User: The target is a PPOX class probable F420-dependent enzyme from the Terrabacteria group.

Target sequence: MTEKATIPDEYKELLDAPVAILATNGPSGRPQVSAISFLYDAEDGLIKISLNDTRQKMKNLRRDPKCTLLIVDPQTPFRTLEIRADAEIQPDPDFSWCARIGQGKYNADFRVHDKPGETRSLVILHPKRVVGTDLRR

Starting minibinder: GDEDQRKLRAIKRLRAAIARHFNSKHAKGRLTVPLLDRMIAGIHRLSRALNKLKVSDEQYNSALDALMALFAVVSWARGKVAAEDKRRQ

In silico complex, binder last:
Amino acid sequence: MTEKATIPDEYKELLDAPVAILATNGPSGRPQVSAISFLYDAEDGLIKISLNDTRQKMKNLRRDPKCTLLIVDPQTPFRTLEIRADAEIQPDPDFSWCARIGQGKYNADFRVHDKPGETRSLVILHPKRVVGTDLRR
Amino acid sequence: GDEDQRKLRAIKRLRAAIARHFNSKHAKGRLTVPLLDRMIAGIHRLSRALNKLKVSDEQYNSALDALMALFAVVSWARGKVAAEDKRRQ
Repeated sequence: MTEKATIPDEYKELLDAPVAILATNGPSGRPQVSAISFLYDAEDGLIKISLNDTRQKMKNLRRDPKCTLLIVDPQTPFRTLEIRADAEIQPDPDFSWCARIGQGKYNADFRVHDKPGETRSLVILHPKRVVGTDLRR
Repeated sequence: GDEDQRKLRAIKRLRAAIARHFNSKHAKGRLTVPLLDRMIAGIHRLSRALNKLKVSDEQYNSALDALMALFAVVSWARGKVAAEDKRRQ
């Protein structure tokens, strides 16, 4: 088991995965989890997420920025990367980050399903502890 | 000690045997761009249907989160398959 504030090199290939699980703290302190899209930005080494401002997970993060991201290796459930982080939220009023993440990594316009007038923010994860697990090694 | 190393090696061998078993028995048919396009169209149809349902805000947001994650994965896969198809031409 590996615990660091940085992502170990042997786990960096998991950052290409199409989905991760994000855990946020609900209003009562009970964790809420959901599958999300994400981008690892190599320029600063941080994970970046485009989220619609109306979602419960945005409300949770604005109230309590502590969160956890879990990436499970798509090829084996025995290899995981857990990133315990504090979220930083920046408005994305021109949707440039939404486009960079959605079109860039996913070939998708994430706004296709947004309602008119809805806005998005960039969520940046600042890692506090990183735990890699690989039962194959 | 020696017992711990033996247990670790046995676990590694068991894990490898399990992986070989599943890989050999669960080979899947290949995804194609037309199939993925049909899945995306279905996702759009489900999104429109969700907007017409009378559900709580919490139920709506949960369903939409799941649908958006599926849309992202399918779109990501479509990009990979399309790029692979182009390299073969």

Model: Every structure here, and every gain, loss or tie in binding, is computed rather than measured.

User: Consider V73I in the binder. Does it raise, lower or preserve predicted binding?

Model: It roughly preserves it. Valine and isoleucine at this helix 3 position both rest against the target's V19, so the extra methyl group seems to add little. The binder's N61 gains a backbone hydrogen bond to target R55, but the starting design remains the reference.

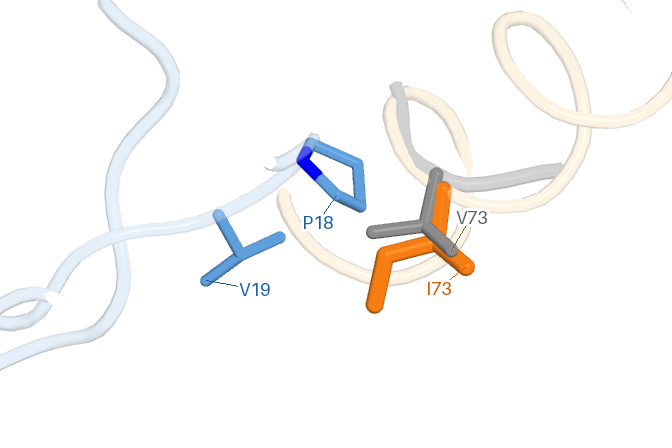
V73I beside target P18 and V19, with the old side chain gray, the new one orange and target residues blue. Only one of the repeated predictions is pictured each time, with dashes for its possible hydrogen bonds; the text counts only contacts that most of the models share.

User: In the model, does R15E+D65Q+A72Q tighten or loosen the complex?

Model: It loosens it greatly, leaving no reliable predicted pose. In the reference, binder R15 on helix 1 has no steady target contact, D65 forms salt bridges with target R55 and K57, and A72 nestles against target Y106 and F110. Losing the acid or crowding those rings could each hurt, but their effects are not separated.

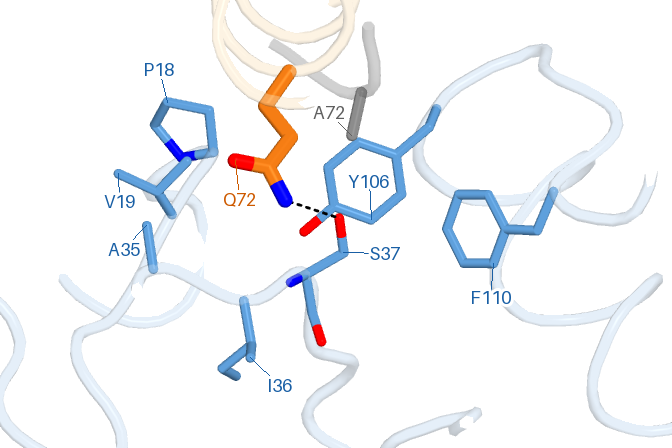
A72Q with target V19, S37, Y106 and F110.

User: Is K12R+Y60F+S75D predicted to bind more strongly than the reference?

Model: No, far more weakly, and its placement is uncertain. Beforehand, binder K12 on helix 1 makes no lasting contact, Y60 leans on target K115, and S75 grazes target Y106, N107 and A108. The first two substitutions are conservative, which casts suspicion on the new charge at 75 without proving it responsible.

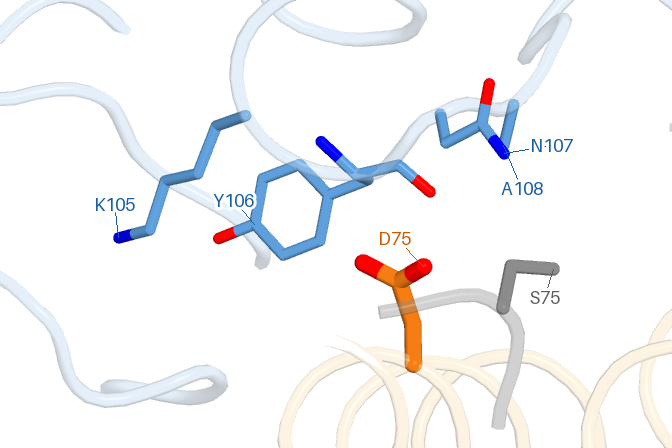
S75D with target K105, Y106, N107 and A108.

User: Is the binder expected to be worse than the reference after L64P?

Model: Yes, it is predicted to bind worse. Leucine lies against target R55, which proline hardly reaches. Binder D65 picks up packing with that arginine, but M68 loses the target's H113. Proline lacks the backbone hydrogen a helix needs, so it may also distort helix 3.

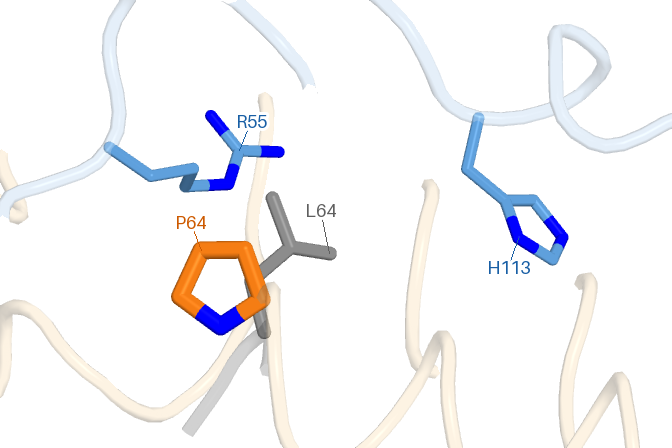
L64P with target R55 and H113.

User: What does I43K+S47Y+W76R do to predicted binding?

Model: It lowers it sharply, with no dependable pose. The binder's I43 and S47, on helix 2, only skim target H113. Its W76 sits against target P18, K105 and Y106, sharing a backbone hydrogen bond with the last. Arginine may suit that largely nonpolar patch and its lysine poorly, though the other mutations could contribute.

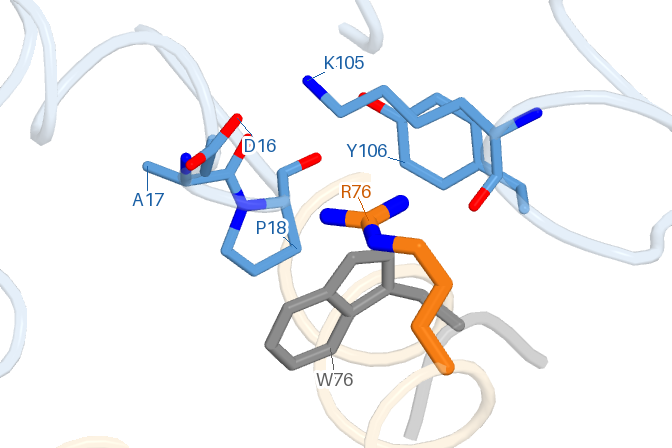
W76R laid onto the reference pose, with target P18, K105 and Y106.

User: Does A72M tighten or loosen the modelled complex?

Model: It loosens it. Alanine touches target Y106 and F110, whereas methionine keeps F110 but trades Y106 for S37. Binder L64 also loses its packing against target R55. The longer side chain probably fits poorly where helix 3 approaches the target closely.

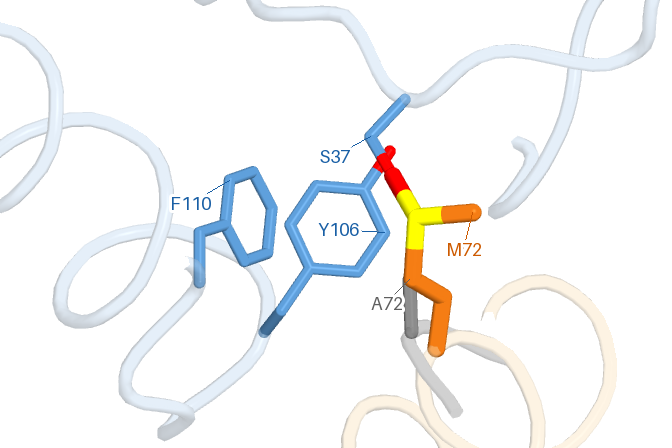
A72M with target S37, Y106 and F110.

User: Is R15F+D65G+A72L a stronger predicted binder than the reference?

Model: No, much weaker, and no trustworthy pose emerges. Binder R15 has no steady contact to lose, but glycine at 65 removes the salt bridges to target R55 and K57 and may weaken the helix. Leucine at 72 adds bulk beside target Y106 and F110, plausibly repeating methionine's problem.

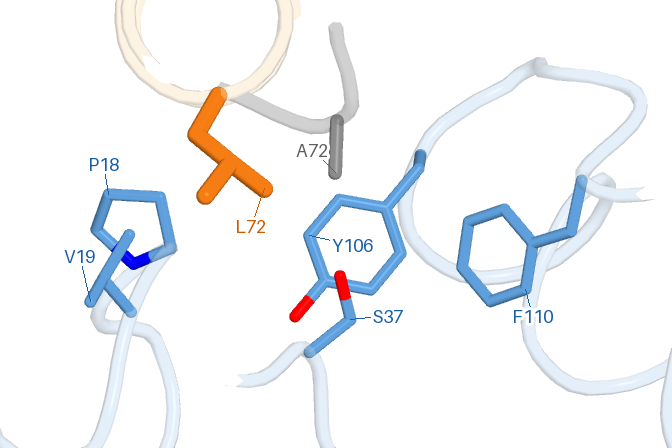
A72L with target V19, S37, Y106 and F110.

User: Does S47H+N61E leave predicted binding worse than the reference's?

Model: No, it is predicted to bind better and becomes the reference. Histidine at 47 settles against target H113, which serine only brushes. At 61, on helix 3, asparagine hardly meets target T54 and R55. Glutamate packs against target R55 and Q56, makes backbone-mediated hydrogen bonds with both, and forms a salt bridge with R55. Another acid seems well suited to this basic patch, although neither mutation is tested alone.

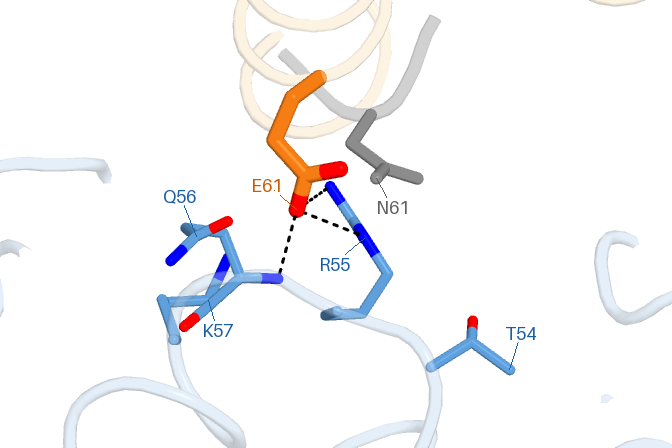
N61E with target T54, R55, Q56 and K57.

User: Consider W76I. Does predicted binding rise, fall or hold?

Model: It rises greatly, and this design becomes the reference. Isoleucine keeps tryptophan's packing partners, target P18, K105 and Y106, without the backbone hydrogen bond. On helix 2, binder H44 gains packing with target V112 and a backbone hydrogen bond to H113, which binder R48 now touches too. Meanwhile, binder E61 loses its backbone bond to target R55, and binder M68 and A69 lose target H113 and A35, respectively. The smaller side chain may let the binder settle differently, bringing helix 2 closer.

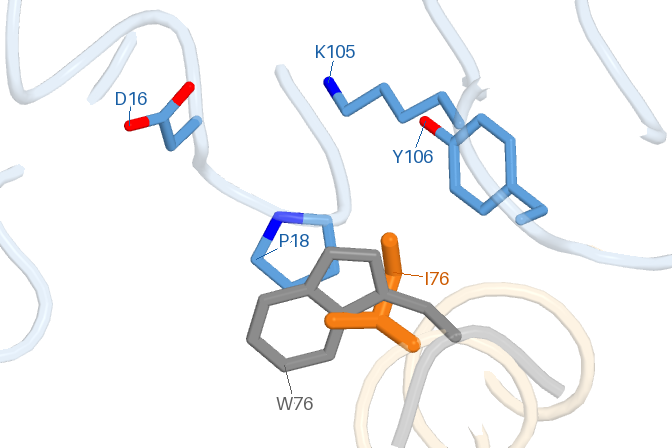
W76I with target D16, P18, K105 and Y106.

User: In the model, does H47S+N51H+V73Q tighten or loosen the complex?

Model: It tightens the modelled complex, so all three mutations enter the reference. The restored serine at 47 touches target H113 and hydrogen bonds to it. Histidine at 51, also on helix 2, keeps asparagine's bond to the target's H113 backbone and its contact with K115, and adds D114. Position 73 meets target P18 before and after.

Elsewhere, binder Y60 gains packing with target K115, and E61 recovers its backbone bond to target R55. Binder H44 moves its hydrogen bond from target H113 to V112, while binder R48 loses H113. A better fit along this target loop may explain the gain, but no single mutation can claim it.

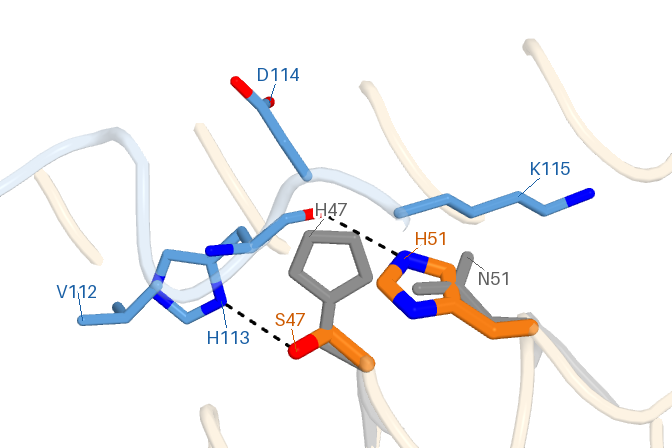
N51H and H47S with target V112, H113, D114 and K115.

User: Is H44A+A72W+S75L expected to bind more strongly than the reference?

Model: No, far more weakly. Alanine at 44 gives up histidine's hydrogen bond and packing with target V112 and scarcely reaches H113. Tryptophan at 72 spreads beyond target Y106 to V19, I36, S37 and F110, while leucine at 75 keeps target Y106 and adds A108. Touching more residues need not mean fitting better: the bulk may crowd the interface, and the lost loop contacts may also matter.

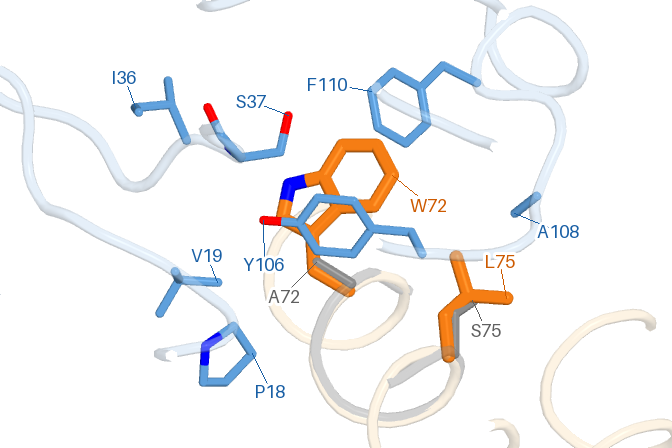
A72W and S75L with target V19, I36, S37, Y106, A108 and F110.

User: Is predicted binding worse after H44N+S47I+Q73V?

Model: No, it is about the same, and the reference stays. Asparagine at 44 hydrogen bonds to target H113, replacing histidine's contacts with V112 and H113. Isoleucine at 47 still touches H113 but lacks serine's hydrogen bond. Valine at 73 meets target P18 as glutamine does, and binder S75 loses target Y106. These positions appear tolerant, unless their effects cancel.

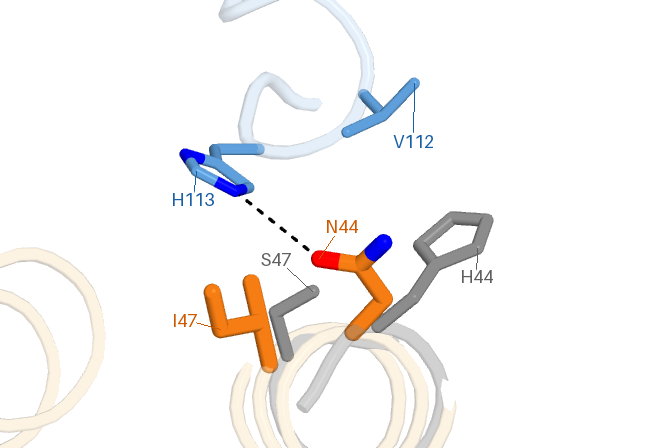
H44N and S47I with target V112 and H113.

User: Does H44K raise, lower or preserve predicted binding?

Model: It more or less preserves it, so the reference keeps histidine. Lysine still lies against target V112 but loses the backbone hydrogen bond and the H113 contact. Binder F71 trades target F110 for V112, and binder L64 loses target R55. The hydrogen bond from position 44 therefore looks dispensable.

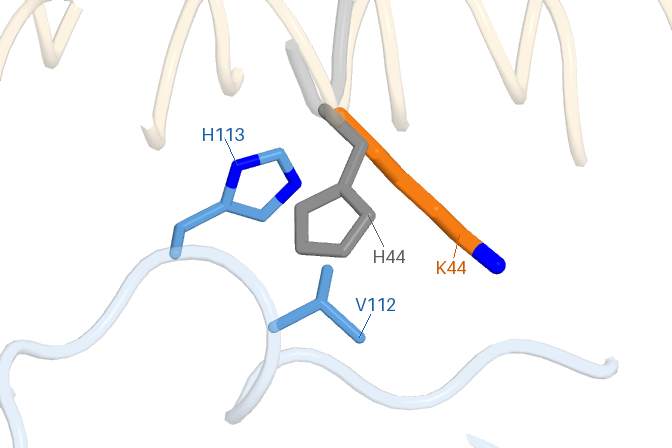
H44K with target V112 and H113.

User: Does I76L tighten or loosen the computed complex?

Model: Neither to any clear degree, and isoleucine stays. Both side chains rest against target P18, K105 and Y106. This patch seems to accept a medium aliphatic residue regardless of where it branches.

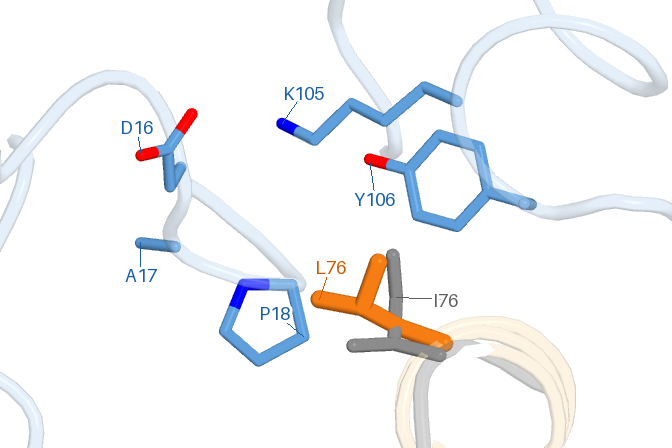
I76L with target P18, K105 and Y106.

User: Is R78Q a stronger predicted binder than the reference?

Model: No, roughly equivalent, and it is not carried forward. Arginine at this helix 3 position just brushes target N107. Glutamine hydrogen bonds to it, but binder S75 loses its packing against target Y106, possibly offsetting the new bond.

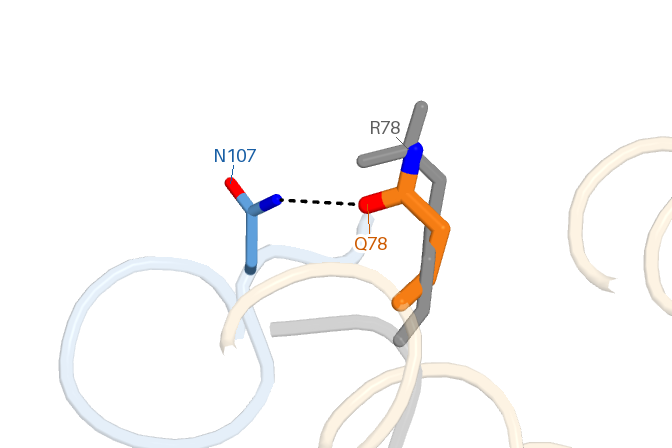
R78Q with target N107.

User: Is the binder predicted to be worse than the reference after I43Y+Y60E?

Model: Yes, predicted binding is worse, so the reference stands. Position 43 only grazes target H113 with either residue. Glutamate at 60 replaces tyrosine's packing against target K115 with a salt bridge. Binder H44 and E61 lose their backbone-mediated bonds to target V112 and R55, and binder H51 loses target D114. The new charge pair may not repay those losses, though either mutation could be responsible.

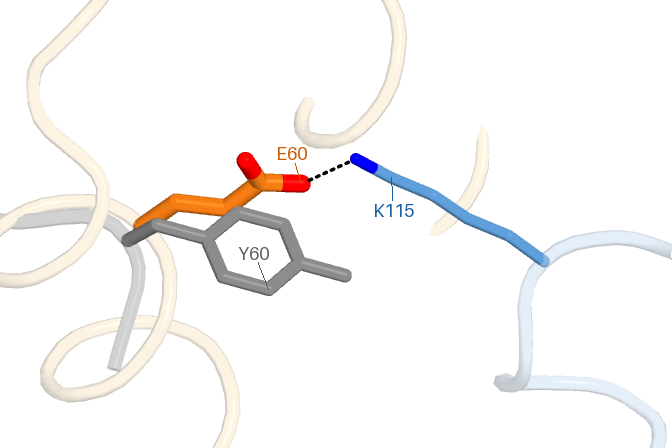
Y60E with target K115.

User: Which design is best overall?

Model: The one carrying N51H+N61E+V73Q+W76I, with position 47 back to serine. It is predicted to bind far better than the start, and its interface is modelled with confidence.

Its sequence: GDEDQRKLRAIKRLRAAIARHFNSKHAKGRLTVPLLDRMIAGIHRLSRALHKLKVSDEQYESALDALMALFAQVSIARGKVAAEDKRRQ

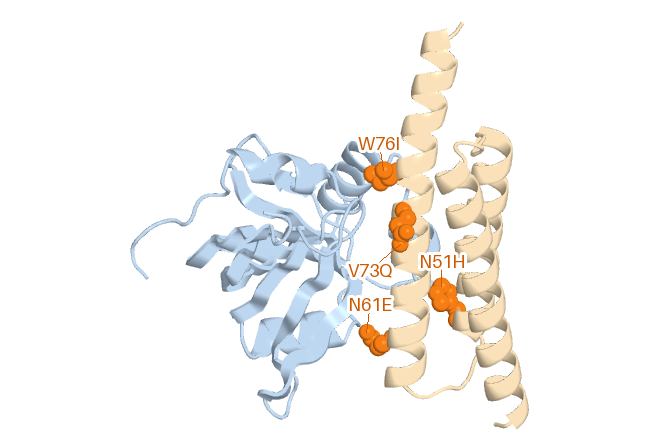
The whole final complex, with the target pale blue, the binder pale orange and side chains that differ from the start as orange spheres.

User: What does this target want from a binder?

Model: The predictions favor a close-fitting helix 3 with a medium aliphatic residue, isoleucine or leucine, at 76 against target P18, K105 and Y106. They favor keeping alanine at 72 beside target Y106. Acids at binder 61 and 65 complement the target's basic R55 and K57 patch, though that evidence comes from combined mutations. Binder Y60, L64, M68 and F71 supply aromatic and nonpolar packing against target K115, R55, H113 and F110.

On helix 2, binder H44, S47 and H51 follow the target loop from V112 to K115 with packing and hydrogen bonds. Binder positions 44, 47, 73 and 78 appear to allow some variety.

The predictions disfavor proline at 64, bulk at 72 and tryptophan at 76. Less certainly, they argue against removing the acid at 65, replacing Y60, or putting aspartate or leucine at 75.